Side-chain changes in a minibinder against a Clostridium dinitrogenase iron-molybdenum cofactor protein

The starting design was a 76-residue helical minibinder, modelled against a helical face of a dinitrogenase iron-molybdenum cofactor protein from Clostridium. All structures and effects on binding described here were computed rather than measured.

Target sequence: MNYKVAFVSNDGKNVNENFETSRKLFIFEIKENIAEYLETRESSLCFEERGHNEKHMKTLLNLISDCKAIFVKNIGYMSLVFLKFNGIKAFETDYSISDVIEGILSSAFEI

Starting binder sequence: DEEIKKILEKMSKEELIKLFERLLKENFDEEDAREAIAYVRGIKDREELEEMLRMFISAIRDKYEEKYGEGEEENQ

Backbone model:
């Protein structure tokens, strides 16, 4: 009954970063009426793995492979296709993380 | 792995699109497949198209291997 969701953010408060260039992913666990922060995961793709290549996409997918959903400011169409194929729902939003969590707990988002 | 890349390298852009379309139809419902196919047909750079197709094939293999427990593919 519990599942994980990821938020792409540079400040830990708002969903404000693009999926393909994300550096920090804030991971929460959802248990019925409770959301609990678990950890921040970081991508190390800055220097030698820049660009839109196969390793970059695999790295990002691995970082959230245990998540049911990810919330991003924006995402490229093929990234969305790959996430969907891997069973991960992607939501574009610019809300705060707390507002999105409130929406999840009130069933405003279909997870 | 390297064998898939060698096969795809020899294919024309049109052949890559046709294969990509087939795989998208097999792995997504009709509406999603149609949208993805339209996007793929708009990719102008052959190397970008090949890379995306290679990534999708790899994802299919990973999903197939996870489901059926195949650990038998050897690097030869």
């Amino acid at each position: 009954m519990n599942y994980k969701v990821a938020f792409v953010s540079n400040d830990g408060k708002n969903v404000n970063e693009n999926f393909e260039t994300s550096r920090k992913l804030f991971i929460f666990e959802i248990k019925e009426n409770i959301a609990e922060y678990l950890e921040t995961r970081e991508s190390s793709l800055c220097f030698e793995e820049r660009g839109h290549n196969e390793k970059h996409m695999k790295t990002l997918l691995n970082l959230i492979s245990d998540c049911k959903a990810i919330f991003v400011k924006n995402i490229g169409y093929m990234s969305l296709v790959f996430l969907k194929f891997n069973g991960i729902k992607a939501f574009e939003t610019d809300y705060s993380i707390s507002d999105v969590i409130e929406g999840i707990l009130s069933s405003a988002f279909e997870i | 792995d390297e064998e898939i890349k060698k096969i795809l390298e020899k294919m024309s852009k049109e052949e890559l699109i046709k294969l990509f379309e087939r795989l998208l139809k097999e792995n997504f419902d009709e509406e999603d497949a149609r949208e993805a196919i339209a996007y793929v047909r708009g990719i102008k750079d052959r190397e970008e198209l090949e890379e995306m197709l290679r990534m999708f094939i790899s994802a299919i293999r990973d999903k197939y291997e996870e489901k059926y427990g195949e650990g038998e593919e050897e690097n030869q």

The binder's fourth helix supplied much of the interface, laying Met52, Met55 and Phe56 across a hydrophobic patch that included the target's Met57, Met78, Phe82 and Phe85. Binder residues Asn27, Phe28, Ala59, Ile60 and Lys63 also gathered around Phe85. From the third helix, Ala36 and Tyr39 met target Tyr77. Salt bridges joined binder Asp32 to target Lys84 and binder Arg54 to target Glu54. Each round made changes to the best design so far, called the reference, and was compared with it.

In round 1, the E51S variant looked like a better binder than the reference in the prediction. Glu51, on the binder's fourth helix, had hydrogen-bonded to the backbone of target Glu54, and serine still made a hydrogen bond to that residue. Keeping a polar link while removing a negative charge near an acidic side chain may explain the gain. E51S was carried forward.

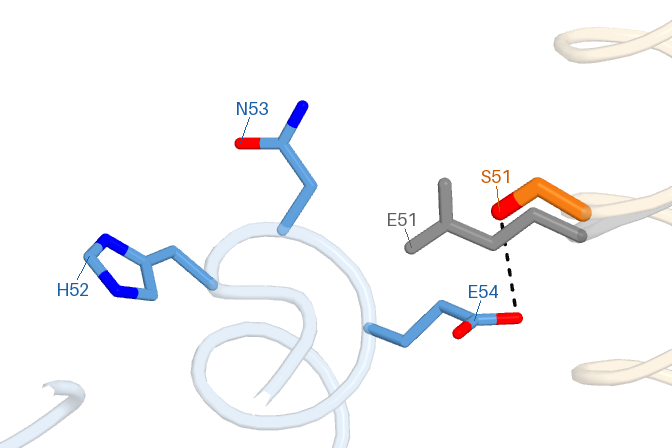
E51S beside target His52, Asn53 and Glu54, with the old side chain in gray, the new one in orange and target residues in blue. The close-ups each come from a single predicted structure, whose polar contacts are dashed; the discussion ignores those that don't recur across predictions.

Round 2 set Y39H and D62S against the reference, and the predicted advantage went to the reference by a wide margin. Binder Tyr39 had rested against target Tyr77 and Met78, whereas the smaller histidine reached only Tyr77. On the fourth helix, Ser62 gave up the salt bridge that Asp62 had made with target Lys58. Either loss could have mattered, and a new contact between binder Met52 and target Phe82 did not compensate.

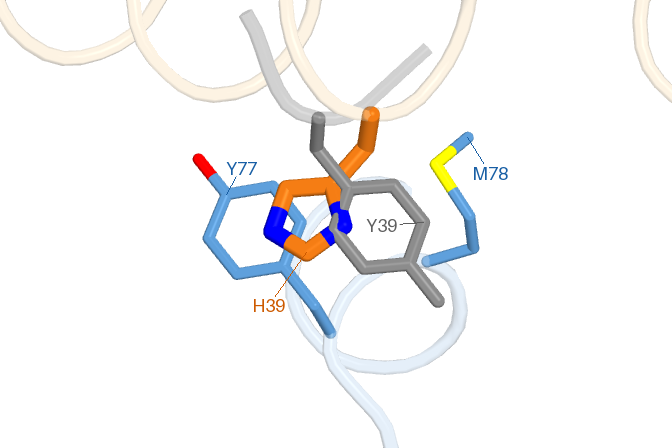
Y39H with target Tyr77 and Met78.

Round 3 paired Y39H with V40N, and the model marked this as probably a far worse binder. It could not place the variant reliably, so the new contacts were unknown. Binder Val40 had grazed target Met78 beside Tyr39, and making both third-helix residues more polar plausibly suited that methionine poorly.

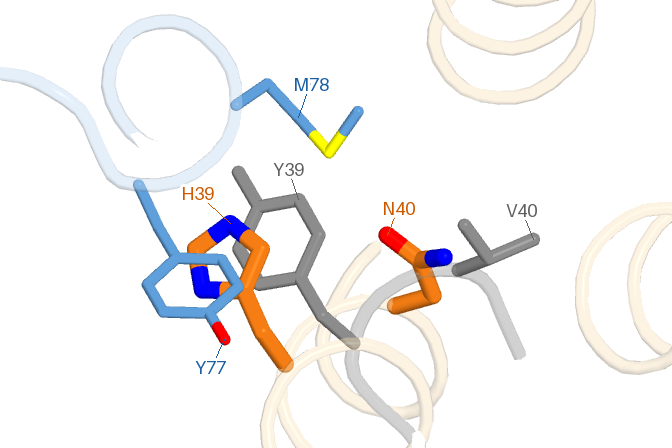
Y39H and V40N with target Tyr77 and Met78.

For K63L in round 4, predicted binding deteriorated sharply relative to the reference. Lys63, on the binder's fourth helix, had lain against target Phe85, and with leucine no dependable binding arrangement emerged. Lysine can run its long, flexible chain along a ring while keeping its charged tip in water, which a branched leucine may have been unable to imitate.

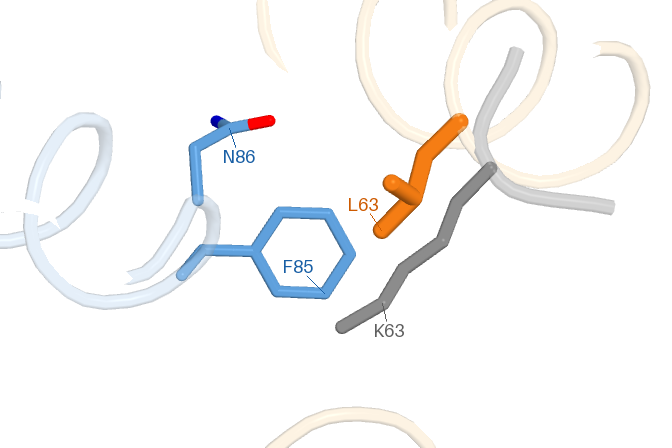
K63L near target Phe85 and Asn86.

The round 5 variant, with F20M, N27Q and Y39L, looked like a much worse binder than the reference in the model. On the binder's second helix, Phe20 had touched target Met78 and Asn27 target Phe85, while binder Tyr39 had covered target Tyr77 and Met78. The variant's position was uncertain. Removing aromatic rings around Met78 was a possible cause, though the changes were not separated.

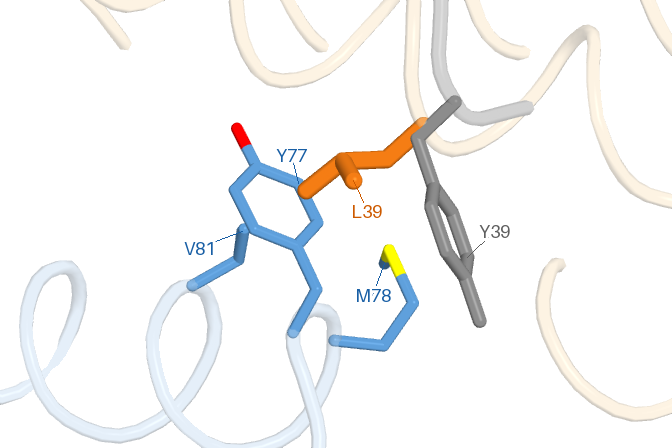
Y39L with target Tyr77, Met78 and Val81, the variant overlaid on the earlier design's pose.

Round 6 compared N27F plus K63V with the reference, and computed binding strongly favored the reference. Both original binder residues had bordered target Phe85, and their replacements left no trustworthy picture of the complex. More hydrophobic side chains around that ring were apparently no substitute for the original shapes and polar ends.

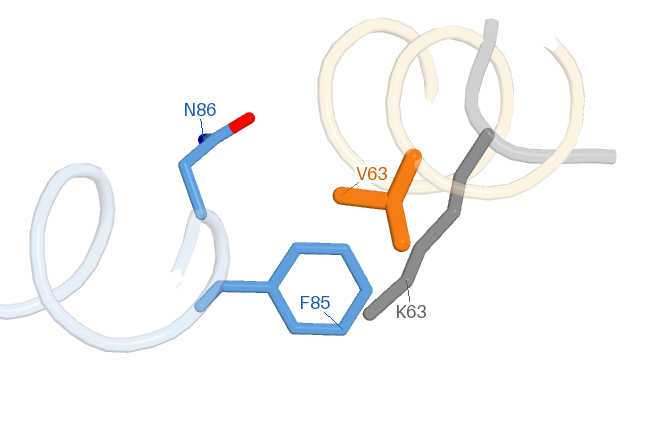
K63V near target Phe85 and Asn86.

In round 7, E35R was predicted to give a worse binder. Glu35, on the binder's third helix, had only brushed target Tyr77, and arginine did the same. The charge was reversed, but the contacts did not explain the decline.

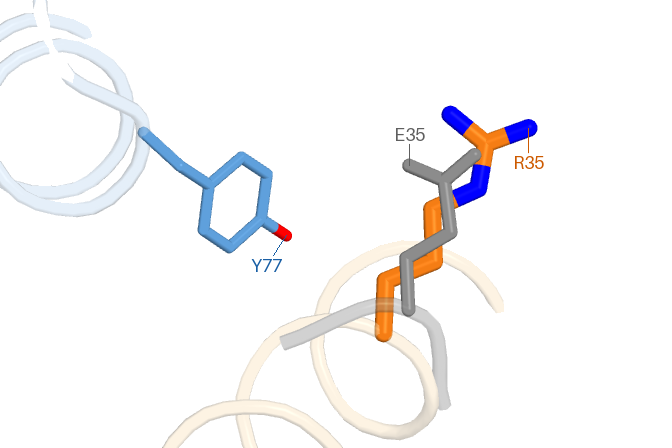
E35R beside target Tyr77.

With K63F in round 8, modelled binding fell far below that of the reference. An aromatic ring replaced the binder lysine alongside target Phe85, and the variant could not be docked with confidence. Together with the leucine result, this suggested that the site depended on lysine's flexibility or charge as well as its hydrocarbon surface.

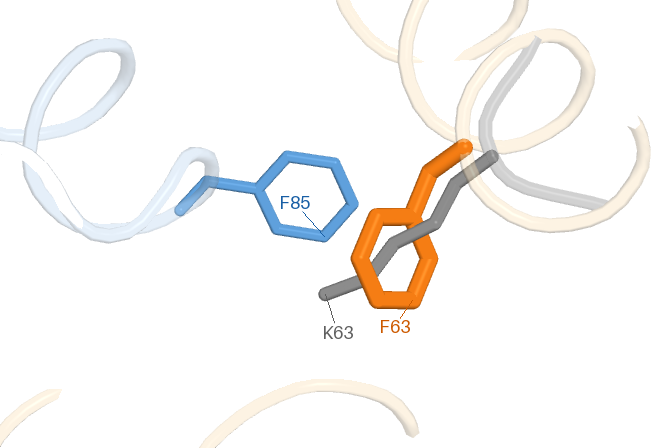
K63F with target Phe85, the variant overlaid on the earlier design's pose.

The round 9 variant, carrying L24V, F28I and E35F, looked like a worse binder than the reference when modelled. In the binder's loop, Ile28 kept Phe28's contacts with target Lys84 and Phe85 but lost Val81. Binder residue 24 shifted its faint contact from Val81 to Phe85, and Phe35 still only skimmed target Tyr77. Binder Ala36 and Phe56 picked up Val81, and Phe56 also reached target Met78. These additions did not offset the cost, which could not be assigned to one change.

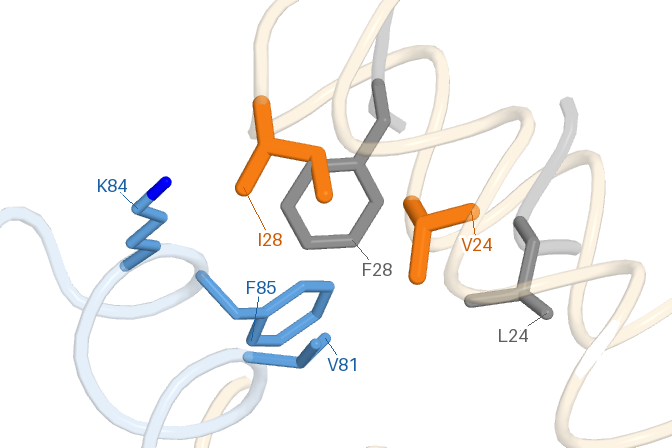
F28I and L24V with target Val81, Lys84 and Phe85.

Round 10 weighed F56Y and K63L against the reference, which held a large predicted advantage. Binder Phe56 had sat against target Phe82 and Phe85, and the variant found no convincing placement. A tyrosine hydroxyl could be costly among those rings, but K63L had already done badly alone, so the effect of F56Y remained unclear.

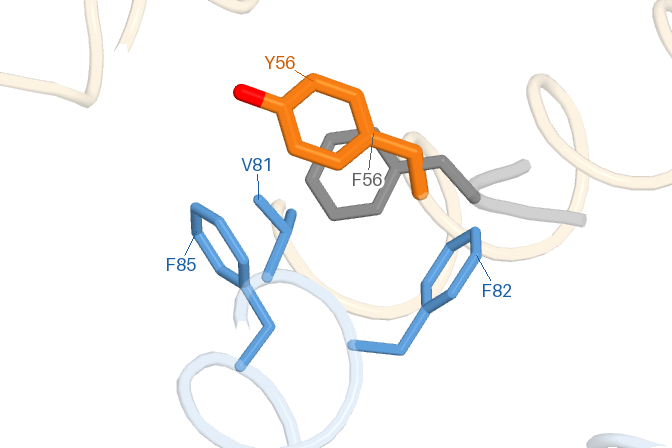
F56Y among target Val81, Phe82 and Phe85.

Round 11 combined L23I and S58E, and the prediction marked this as probably a better binder. On the second helix, Ile23 reached target Phe85, where leucine had made no lasting contact. On the fourth, Glu58 turned serine's glancing contact with target Lys58 into a salt bridge, although it also came close to the like charge of target Glu54. Binder Phe56 gained contacts with target Met78 and Val81, and binder Ala59 with target Phe82, while binder Asp32 lost some packing against target Lys84. The charge pair, the closer hydrophobic fit or both may have helped. Both changes were carried forward.

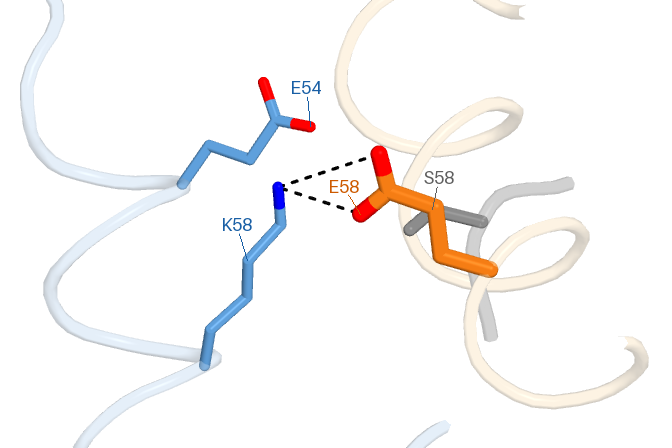
S58E with target Glu54 and Lys58.

For F56I in round 12, expected binding deteriorated greatly relative to the new reference. Binder Phe56 now spanned target Met78, Val81, Phe82 and Phe85, and with isoleucine the model settled on no reliable complex. The shorter, branched side chain probably could not fill the space that the ring had occupied.

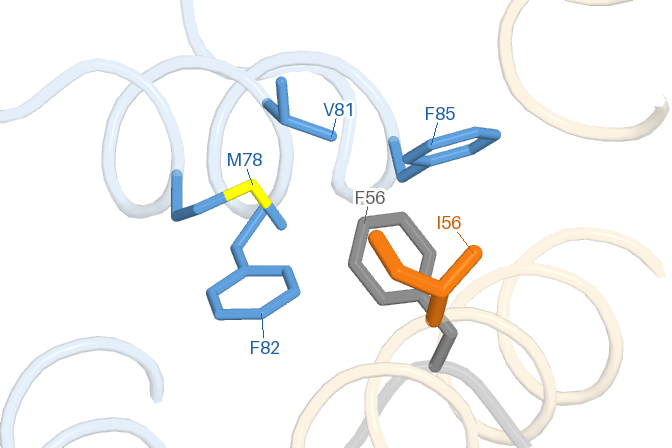
F56I among target Met78, Val81, Phe82 and Phe85.

In round 13, the M52L and Y68E variant looked like neither a better nor a worse binder than the reference in the prediction. On the binder's fourth helix, leucine preserved methionine's contact with target Met78, consistent with their similar size and hydrophobicity. Binder residue 68 made no stable contact in either form. The reference stayed as it was.

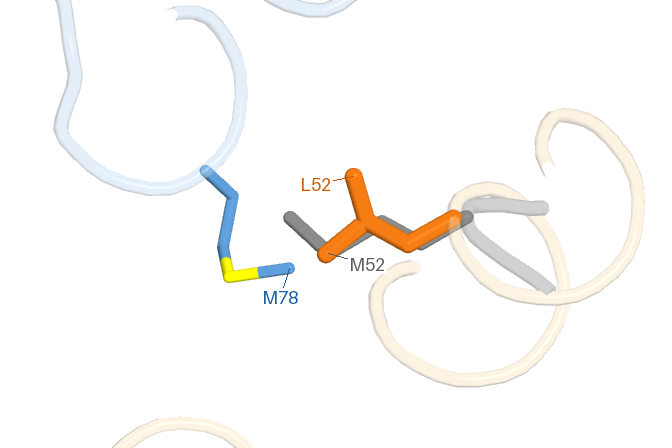
M52L beside target Met78.

Round 14 set Y39H, A59S and K63L against the reference, and the computed advantage lay with the reference. Binder His39 retained target Tyr77 and Met78. Binder Ser59 kept target Phe85 but traded alanine's contact with Phe82 for a hydrogen bond to target Asn86. Binder Lys63 had both leaned on Phe85 and hydrogen-bonded to its backbone, whereas leucine, which has no side-chain donor, scarcely reached it. The new hydrogen bond seemingly did not repay the combined losses.

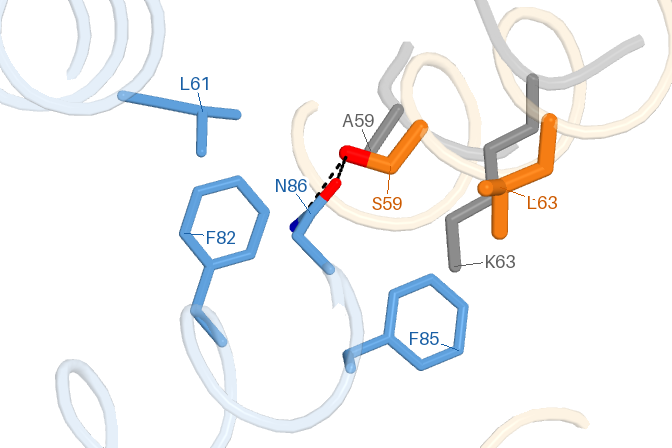
A59S and K63L with target Leu61, Phe82, Phe85 and Asn86.

In round 15, Y39H with D45S and E73A was modelled as probably a worse binder. Binder loop residues 45 and 73 had no steady hold on the target before or after. His39 again touched target Tyr77 and Met78, but the backbone hydrogen bond between binder Ala36 and Tyr77 disappeared. Histidine may have seated the third helix less well, although it was never tested alone.

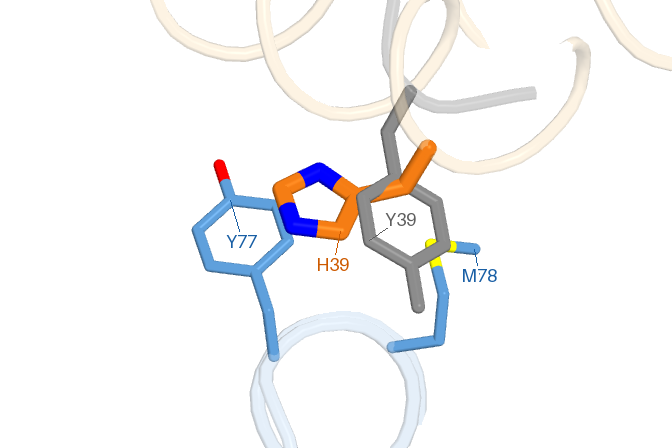
Y39H beside target Tyr77 and Met78.

With F28L, M52L and I60A in round 16, predicted binding improved relative to the reference. Binder Leu28 kept target Lys84 and Phe85 while releasing Val81, Leu52 stayed on target Met78, and Ala60 still touched Phe85. Binder Asp32 regained its close fit against Lys84. Smaller side chains around Phe85 may have let the surfaces settle together, but no single change could be credited. Ile28 had made the same contacts in an unfavorable combination, and M52L had been part of a neutral one. All three changes were carried forward.

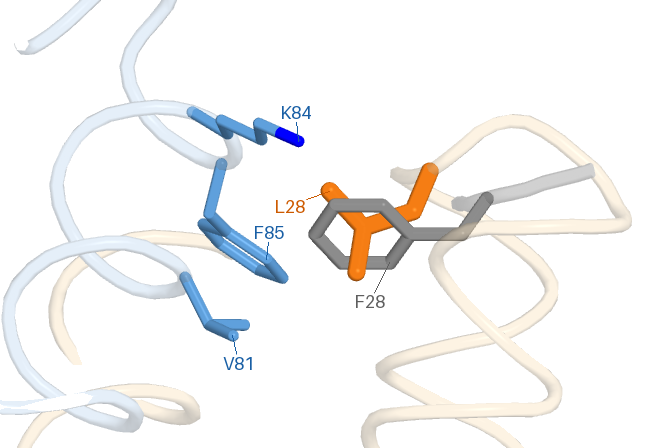
F28L with target Val81, Lys84 and Phe85.

In round 17, the A36E variant looked like a far worse binder than the reference in the model. Ala36, on the binder's third helix, had nestled against target Val81 and made a backbone hydrogen bond to target Tyr77. The variant's binding mode was unresolved, but glutamate likely brought too much bulk and charge into a tight, nonpolar spot.

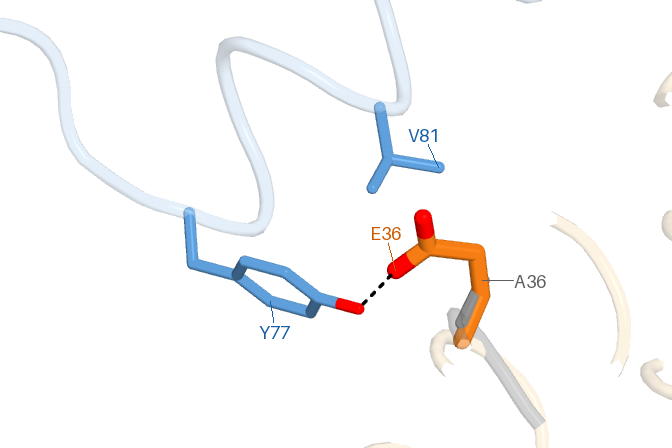
A36E with target Tyr77 and Val81.

The best design overall came from round 16 and carried L23I, F28L, E51S, M52L, S58E and I60A. It was predicted to bind far better than the starting design, with a confidently modelled interface.

Final binder sequence: DEEIKKILEKMSKEELIKLFERILKENLDEEDAREAIAYVRGIKDREELESLLRMFIEAARDKYEEKYGEGEEENQ

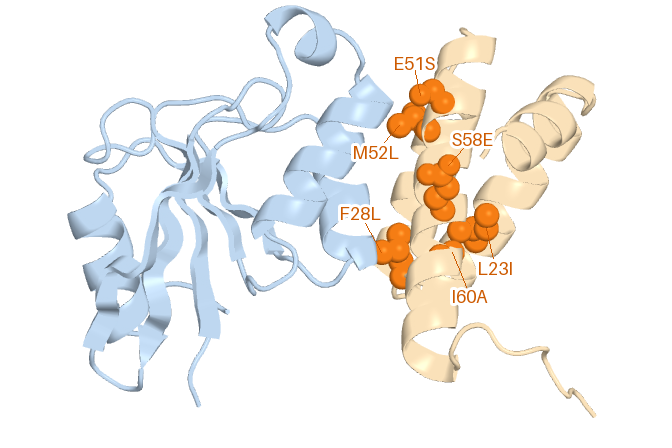
The final complex, with the target in pale blue, the binder in pale orange and side chains that differ from the start as orange spheres.

Overall, the predictions favored a binder with Phe56 at the center of the target's Met78, Val81, Phe82 and Phe85 patch, supported by Met55 and by leucine or methionine at position 52. Around target Phe85 they favored the binder's modestly sized Ile23, Asn27, Leu28, Ala59 and Ala60, with Lys63 supplying both packing and a hydrogen bond. Target Tyr77 was best met by a small Ala36 and an aromatic Tyr39. At the charged edges, the preferred binder offered Asp32 to target Lys84, Glu58 to target Lys58, and Arg54 and a neutral Ser51 to target Glu54. Several of these preferences rested on combined changes or on contacts alone. The clearest things to avoid in the binder were hydrophobic replacements for Lys63, isoleucine at 56, glutamate at 36 and, less severely, arginine at 35. Every combination that replaced Tyr39 was also predicted to bind worse.